# Reviewing a nanobody against a Kriegella response regulator receiver domain

A phenylalanine on a helix, flanked by methionines and a lysine, marked this site on a response regulator receiver domain-containing protein from Kriegella. Beside the helix ran a strand with an aspartate at either end. The binder was a nanobody, numbered here sequentially along its chain.

Target sequence: MKSVVYIIDDNMVSEFATKMVLQQSSIACDIFSFDNAEIGLENFVDSIKKGKNIPDVILLDLNMPGMDGWDFLAQLKTIAYPKNKIAIYVLSTFTSAKTREKARSHELVAGLFERPLSKINAESILSEKTD

Starting nanobody: QVQLVESGGGLVQAGGSLRLSCAASGLTVSRVDMGWFRQAPGKEREFVAAILRGGITLYADSVKGRFTISRDNSKNTQYLQMNSLKPEDTAVYYCAASEMSGPRGGPITLYWGQGTQVTVSS

Modelled complex:
Amino acid sequence: MKSVVYIIDDNMVSEFATKMVLQQSSIACDIFSFDNAEIGLENFVDSIKKGKNIPDVILLDLNMPGMDGWDFLAQLKTIAYPKNKIAIYVLSTFTSAKTREKARSHELVAGLFERPLSKINAESILSEKTD
Amino acid sequence: QVQLVESGGGLVQAGGSLRLSCAASGLTVSRVDMGWFRQAPGKEREFVAAILRGGITLYADSVKGRFTISRDNSKNTQYLQMNSLKPEDTAVYYCAASEMSGPRGGPITLYWGQGTQVTVSS
Repeated sequence: MKSVVYIIDDNMVSEFATKMVLQQSSIACDIFSFDNAEIGLENFVDSIKKGKNIPDVILLDLNMPGMDGWDFLAQLKTIAYPKNKIAIYVLSTFTSAKTREKARSHELVAGLFERPLSKINAESILSEKTD
Repeated sequence: QVQLVESGGGLVQAGGSLRLSCAASGLTVSRVDMGWFRQAPGKEREFVAAILRGGITLYADSVKGRFTISRDNSKNTQYLQMNSLKPEDTAVYYCAASEMSGPRGGPITLYWGQGTQVTVSS
């Protein structure tokens, strides 16, 4: 069964880089990409309601206009879903030590990776989900 | 049904030029991310260049300044102009397209062409 991966990132270039490294992985996955956190959240809720295409992994950018990555995580806390089956990773560029510590200590965040996402890290993320 | 058809590969001496074409059907090249990847013998497929749906172009460091990606929306075709070719550029070159079903989000479908051989002799 293929892992379902969400990319939530308003930046076209960084989104492209992320989807390309995932597609070059030896581990097959189905990718859903959203340039807006509100749309990503809407599709997440819909997937839970329908029981179809529920993401196994969410790759989340923190810096987005409107609903940012922190707002997205706050909204997820209010939603009933199988938290132990969905891994959320933050992707970041040039973040402060304070921001990195906040992400690492967040109860919903499984990890933080610096952009660009490496092939090794992409395969690690996808392999852990298939366990 | 989506098809991507490459042409323009061949044998060229180092320092020479080739222009690859990728004609698309079943999708609109201006509405998707298009690109080129290459695979040399015994190596993994690697990124070469992309032209994104907003017109932004991206290049691998190894080809910057030598290769130019473009598209002609009226012919539904993307191009890779390859100048100052080196033996290290020898590979099968694949046209790729990445299509998102919704305007601001949704599932991604990846399409590949059959590939075209580029051989650069010293």

All structures and outcomes here came from prediction, with nothing measured in a laboratory. At the start, the binder's CDR2 and framework surrounded the target's Phe16, while CDR3 paired with the strand at target Ile31 and Ser33. Each candidate was built on the current lead, the best design up to that point, and compared with it.

## 1. G106M

In CDR3, the binder's Gly106 shared a backbone hydrogen bond with target Ser33. Predicted binding with methionine showed a large loss relative to the starting design, and the edit was dropped. No reliable pose emerged, perhaps because a side chain here interfered with strand pairing.

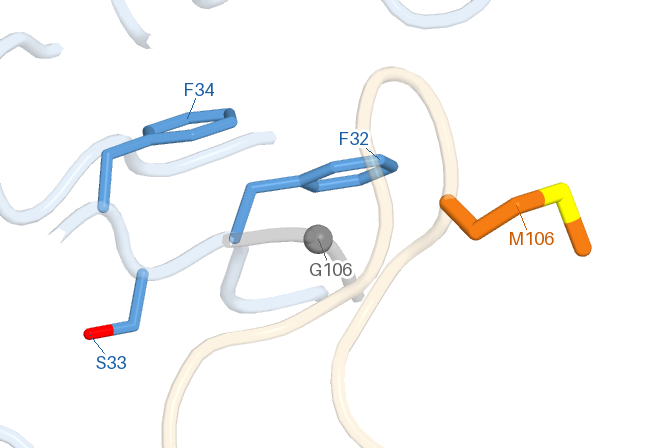
G106M is overlaid on the earlier pose near target Phe32, Ser33 and Phe34, with the old side chain gray, the new one orange and target residues blue. Throughout, dashed lines are the polar contacts of just the one model drawn; the text follows the consensus of the predictions, so the two can differ.

## 2. P107R

The binder's neighboring Pro107 rested on target Phe32. With arginine, the binder was expected to bind far more avidly, and it became the current lead. Arg107 kept the Phe32 contact and added a salt bridge to target Asp30 and a hydrogen bond to target Asn53. A longer side chain, on a backbone freed from proline's ring, may have fitted the strand better.

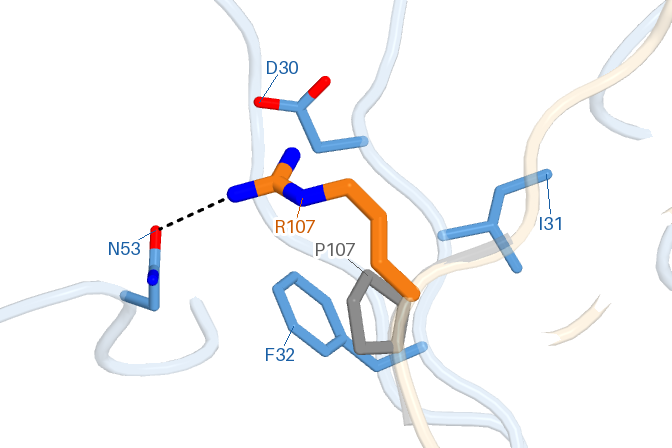
P107R is shown with target Asp30, Ile31, Phe32 and Asn53.

## 3. L58I

The binder's Leu58, in CDR2, touched target Val13 and Phe16. The isoleucine candidate performed like the current lead in the prediction and was not kept. It touched the same residues, suggesting that either isomer could cover this hydrophobic patch.

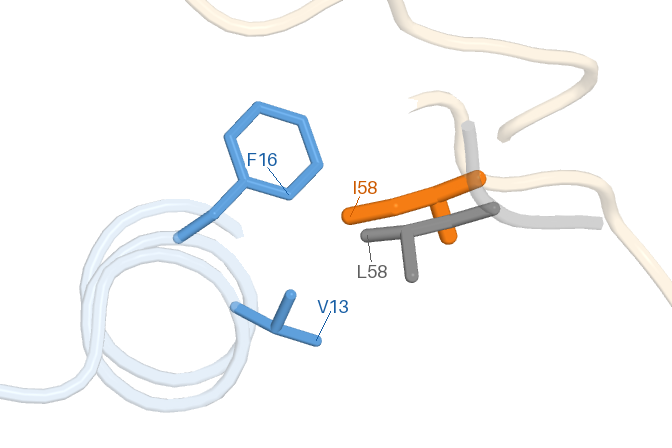
L58I is shown with target Val13 and Phe16.

## 4. I108N

In CDR3, Ile108 lay against target Ile31 and Ser33, with a backbone hydrogen bond to Ile31. With asparagine, the complex was predicted to form about as readily, so isoleucine stayed. Asn108 preserved the backbone pairing and added hydrogen bonds to target Lys19, Ser33 and the Ile31 backbone, which may have offset its weaker hydrophobic character.

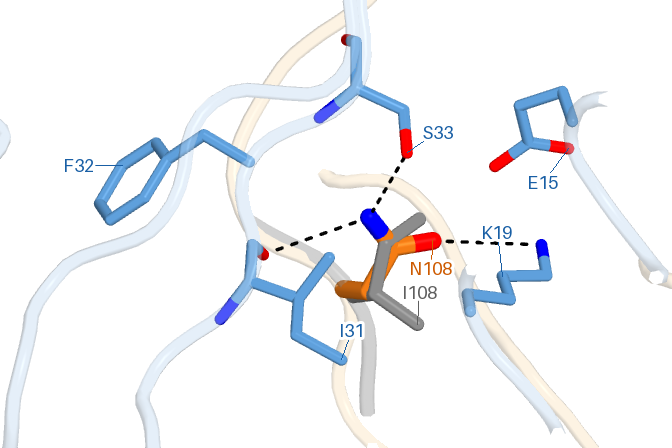
I108N is shown with target Glu15, Lys19, Ile31, Phe32 and Ser33.

## 5. S98E+R104N

In CDR3, Ser98 hydrogen-bonded to target Lys19, while Arg104 touched target Ile39 and held Asp35 through a backbone hydrogen bond and a salt bridge. Computed binding fell far below that of the current lead, and both edits were discarded. Without a dependable pose, neither could be singled out as the cause.

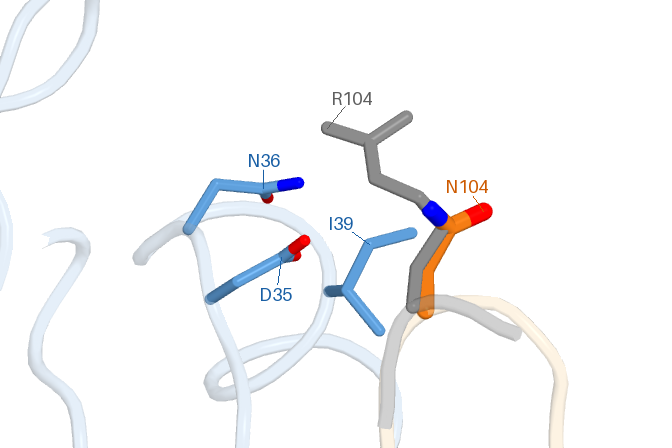
R104N is shown with target Asp35, Asn36 and Ile39.

## 6. M100R

The binder's Met100, also in CDR3, leaned on target Ser33. The arginine candidate was expected to bind more avidly and became the current lead. Arg100 retained that contact, hydrogen-bonded to Ser33 and formed a salt bridge with target Asp35, while binder Arg53 gained one with target Glu15. Positive charge probably suited this acidic corner.

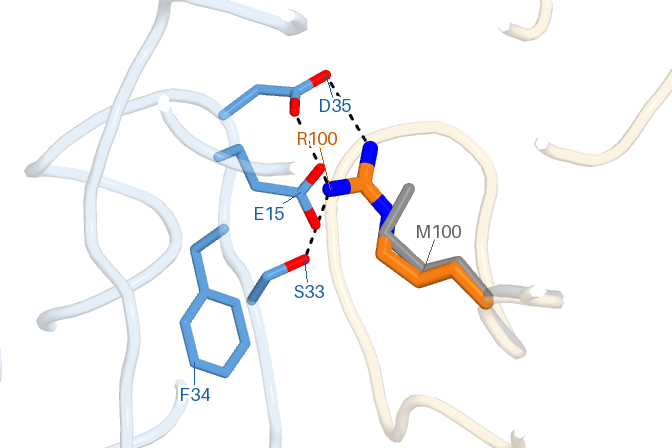
M100R is shown with target Glu15, Ser33, Phe34 and Asp35.

## 7. D33P+R104K

The binder's Asp33, in CDR1, touched target Phe16 and formed a salt bridge with Lys19, though it sat near the like-charged Glu15. Arg104 met the target's Asp35 backbone and Ile39. The candidate greatly underperformed the current lead in the prediction and was set aside.

Lys104 kept the arginine's contacts, whereas Pro33 lost the salt bridge, and binder Phe47 and Leu58 left Phe16. That made the proline the likelier cause, although it was not tested alone.

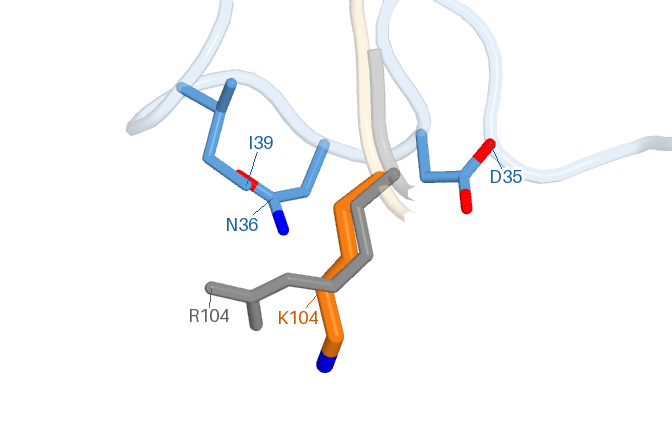
R104K is shown with target Asp35, Asn36 and Ile39.

## 8. L58I

This edit recurred with Arg100 present and the binder's Leu58 still on target Val13 and Phe16. The complex was predicted to form about as readily, and leucine stayed. Ile58 now touched only Val13, so its Phe16 contact seemed dispensable.

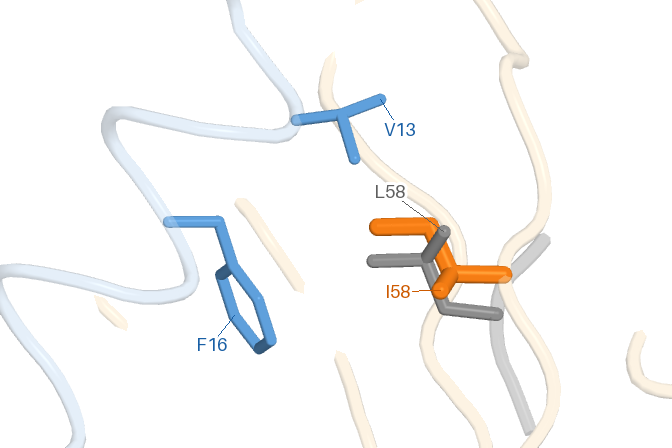
L58I is shown with target Val13 and Phe16.

## 9. I108F

The binder's Ile108 now touched target Lys19 as well as Ile31 and Ser33. Phenylalanine brought a large loss in predicted binding and was rejected. It kept the backbone bond to Ile31 but traded Ser33 for target Gln23, and binder Asp33 lost its hold on Phe16 and Lys19. The ring was probably too bulky for a space that had accepted asparagine.

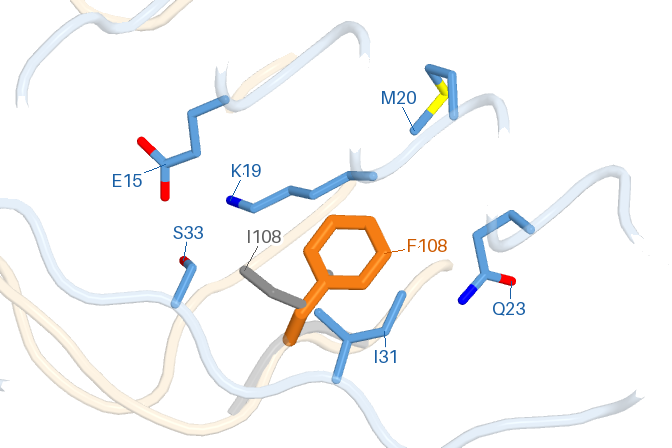
I108F is shown with target Glu15, Lys19, Met20, Gln23, Ile31 and Ser33.

## 10. P103H+R107L

In CDR3, Pro103 only grazed target Asp35, while Arg107 engaged target Asp30, Phe32 and Asn53. The candidate was expected to bind about as avidly as the current lead, and neither edit was kept. His103 remained peripheral, and Leu107 retained only the Phe32 contact. Covering that ring may therefore have mattered more than the arginine's polar bonds.

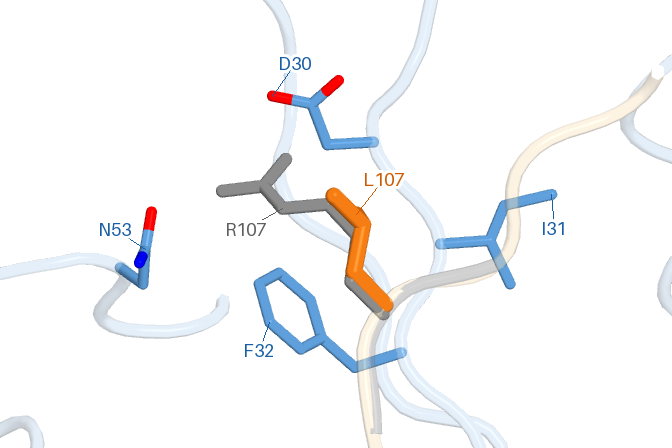
R107L is shown with target Asp30, Ile31, Phe32 and Asn53.

## 11. S98R+R107T

These edits replaced the binder's Ser98, bonded to target Lys19, and Arg107, which lay across target Phe32. The candidate fared far worse than the current lead in the prediction and was dropped. Its pose was unresolved. Arginine could have repelled Lys19, or threonine could have covered Phe32 poorly, but the effects were inseparable.

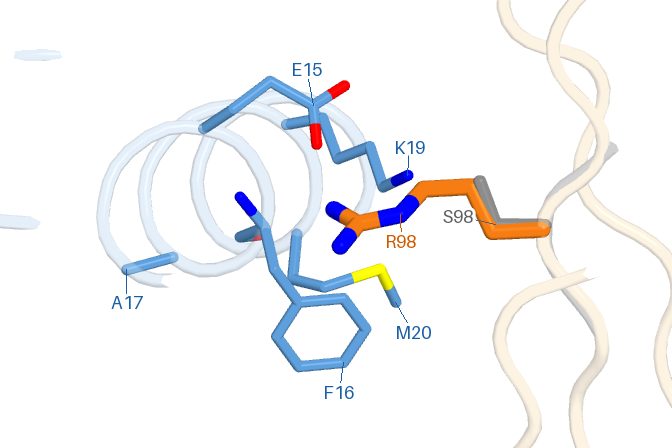
S98R is overlaid on the earlier pose near target Glu15, Phe16, Ala17, Lys19 and Met20.

## 12. R31L

The binder's Arg31, in CDR1, had no consistent contact with the target. With leucine, the complex was predicted to form about as readily, and the current lead stood. Leu31 found no steady partner either, which probably explained the indifference.

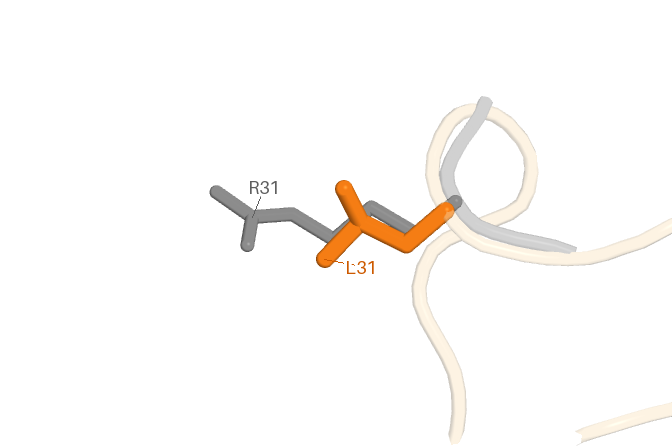
R31L is shown with no target residue near enough to draw.

## 13. I108P

The binder's Ile108 touched target Lys19, Ile31 and Ser33 and paired with the Ile31 backbone. Proline caused a large drop in computed binding and was discarded. The pose shifted, leaving Pro108 on target Met12 and breaking the salt bridges from binder Asp33 to Lys19 and binder Glu44 to Lys119. Proline has no backbone NH to donate, which plausibly undid the strand pairing.

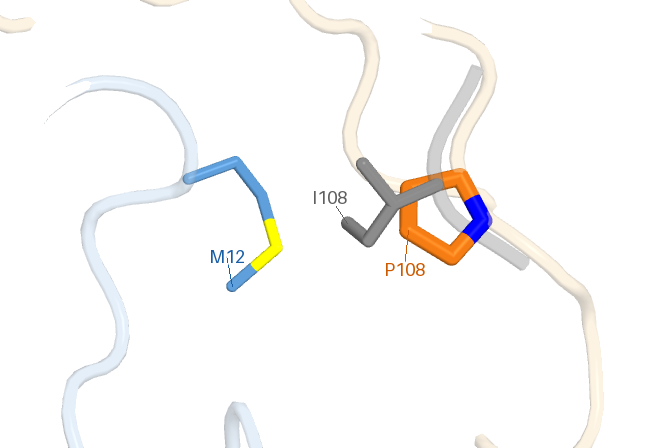
I108P is shown near target Met12, with the old binder overlaid on the new pose.

## 14. R104A

The binder's Arg104 touched target Ile39 and bonded to the Asp35 backbone. The alanine candidate was expected to bind about as avidly, and arginine stayed. Ala104 lost Ile39 but kept the backbone bond, suggesting that this side chain contributed little and that the earlier losses involving it arose from the partner edits.

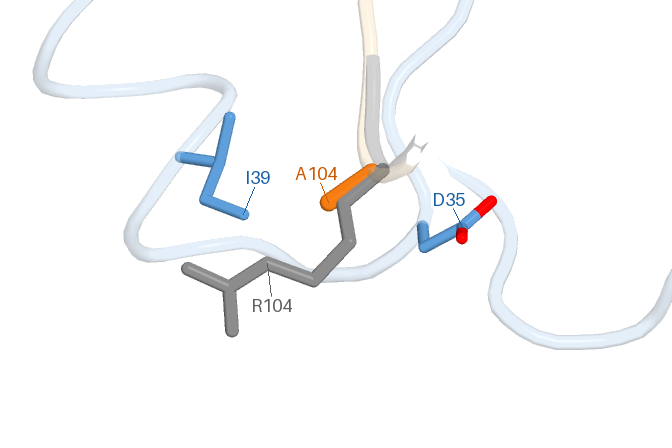
R104A is shown with target Asp35 and Ile39.

## 15. G106Y

The binder's Gly106 still paired with the backbone of target Ser33. The tyrosine candidate fell far short of the current lead in the prediction and was rejected. Tyr106 kept that bond and reached target Phe34, Ile39 and Asn43, but binder Arg100 and Arg104 lost their bonds to Asp35. As with methionine, added bulk seemed to disturb the loop's fit.

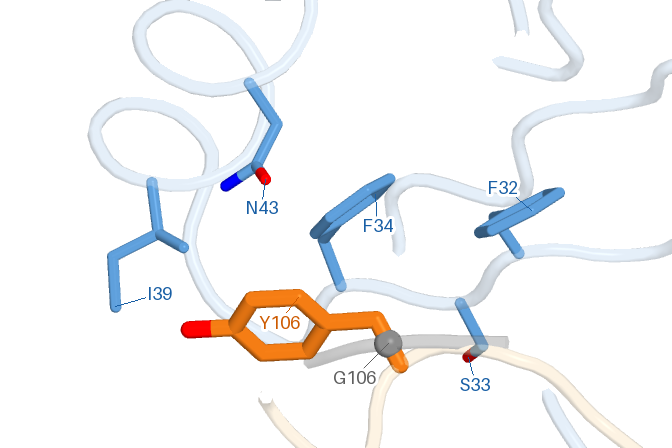
G106Y is shown with target Phe32, Ser33, Phe34, Ile39 and Asn43.

## 16. R31L+S98W

The binder's Arg31 had no steady partner, and Ser98 hydrogen-bonded to target Lys19. With both edits, the complex was predicted to form more readily, and this candidate became the current lead.

Trp98 lay against target Phe16 and Lys19 and hydrogen-bonded to Gln23, while binder Phe47 gained target Met20. Leu31 remained unengaged and had been neutral alone, so the gain probably came from the indole covering more of the helix.

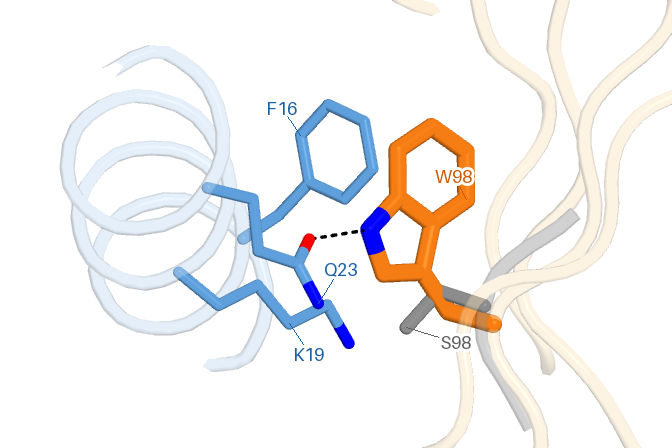
S98W is shown with target Phe16, Lys19 and Gln23.

## 17. R107G

The binder's Arg107 still engaged target Asp30, Phe32 and Asn53. Glycine produced a large loss in predicted binding and was not kept. It merely brushed target Ile31 and Phe32, and binder Arg53 lost its salt bridges to Glu15 and Asp35. Given the result with leucine, lost cover over Phe32 or a floppier loop seemed likelier causes than lost charge.

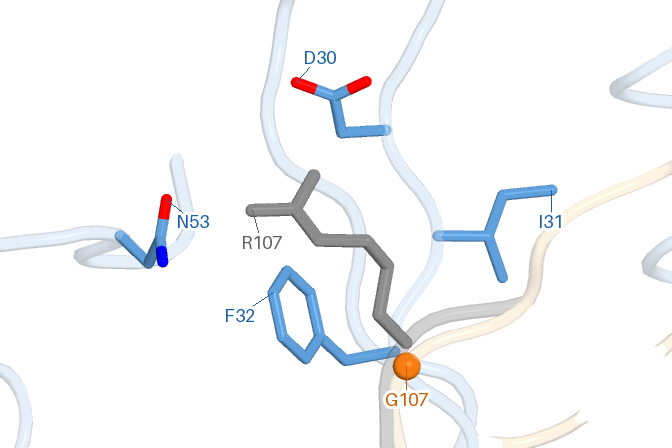
R107G is shown with target Asp30, Ile31, Phe32 and Asn53.

## The final design

The best design was candidate 16, carrying R31L+S98W+M100R+P107R. It was predicted to bind far better than the starting nanobody, with a confidently modelled interface.

Final nanobody: QVQLVESGGGLVQAGGSLRLSCAASGLTVSLVDMGWFRQAPGKEREFVAAILRGGITLYADSVKGRFTISRDNSKNTQYLQMNSLKPEDTAVYYCAAWERSGPRGGRITLYWGQGTQVTVSS

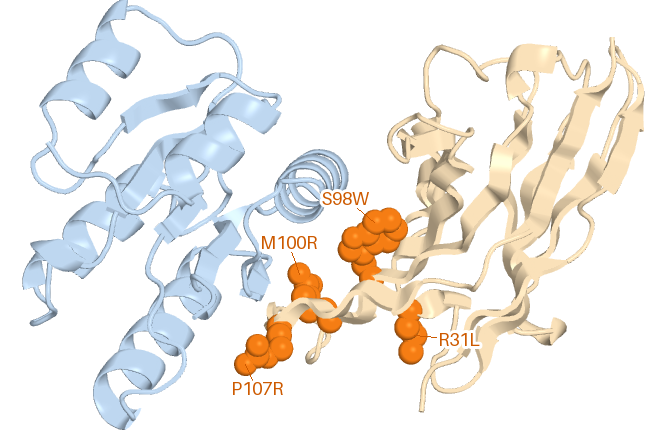
The final complex is shown with the target pale blue, the binder pale orange and side chains that differ from the start as orange spheres.

## What this target wanted

On the helix, the predictions favored hydrophobic cover around target Met12, Val13, Phe16 and Met20. Binder Phe37, Phe47, Ala50, Leu52, Ile56 and Leu58 supplied it, and Trp98 extended it. Binder Asp33 paired with target Lys19, and candidates that lost this salt bridge fared poorly, though each had other changes too.

Along the strand, the predictions favored backbone pairing from binder positions 104, 106 and 108 to target Asp35, Ser33 and Ile31. They preferred glycine at 106, a medium-sized isoleucine or asparagine at 108, a substantial side chain such as arginine or leucine at 107, and arginine at 100 beside Asp35. Binder positions 31, 103 and 104 appeared tolerant.

The predictions argued against bulk at 106, phenylalanine or proline at 108, and glycine at 107. Proline at 33, glutamate or arginine at 98 and threonine at 107 were also suspect, although each was seen only alongside another edit.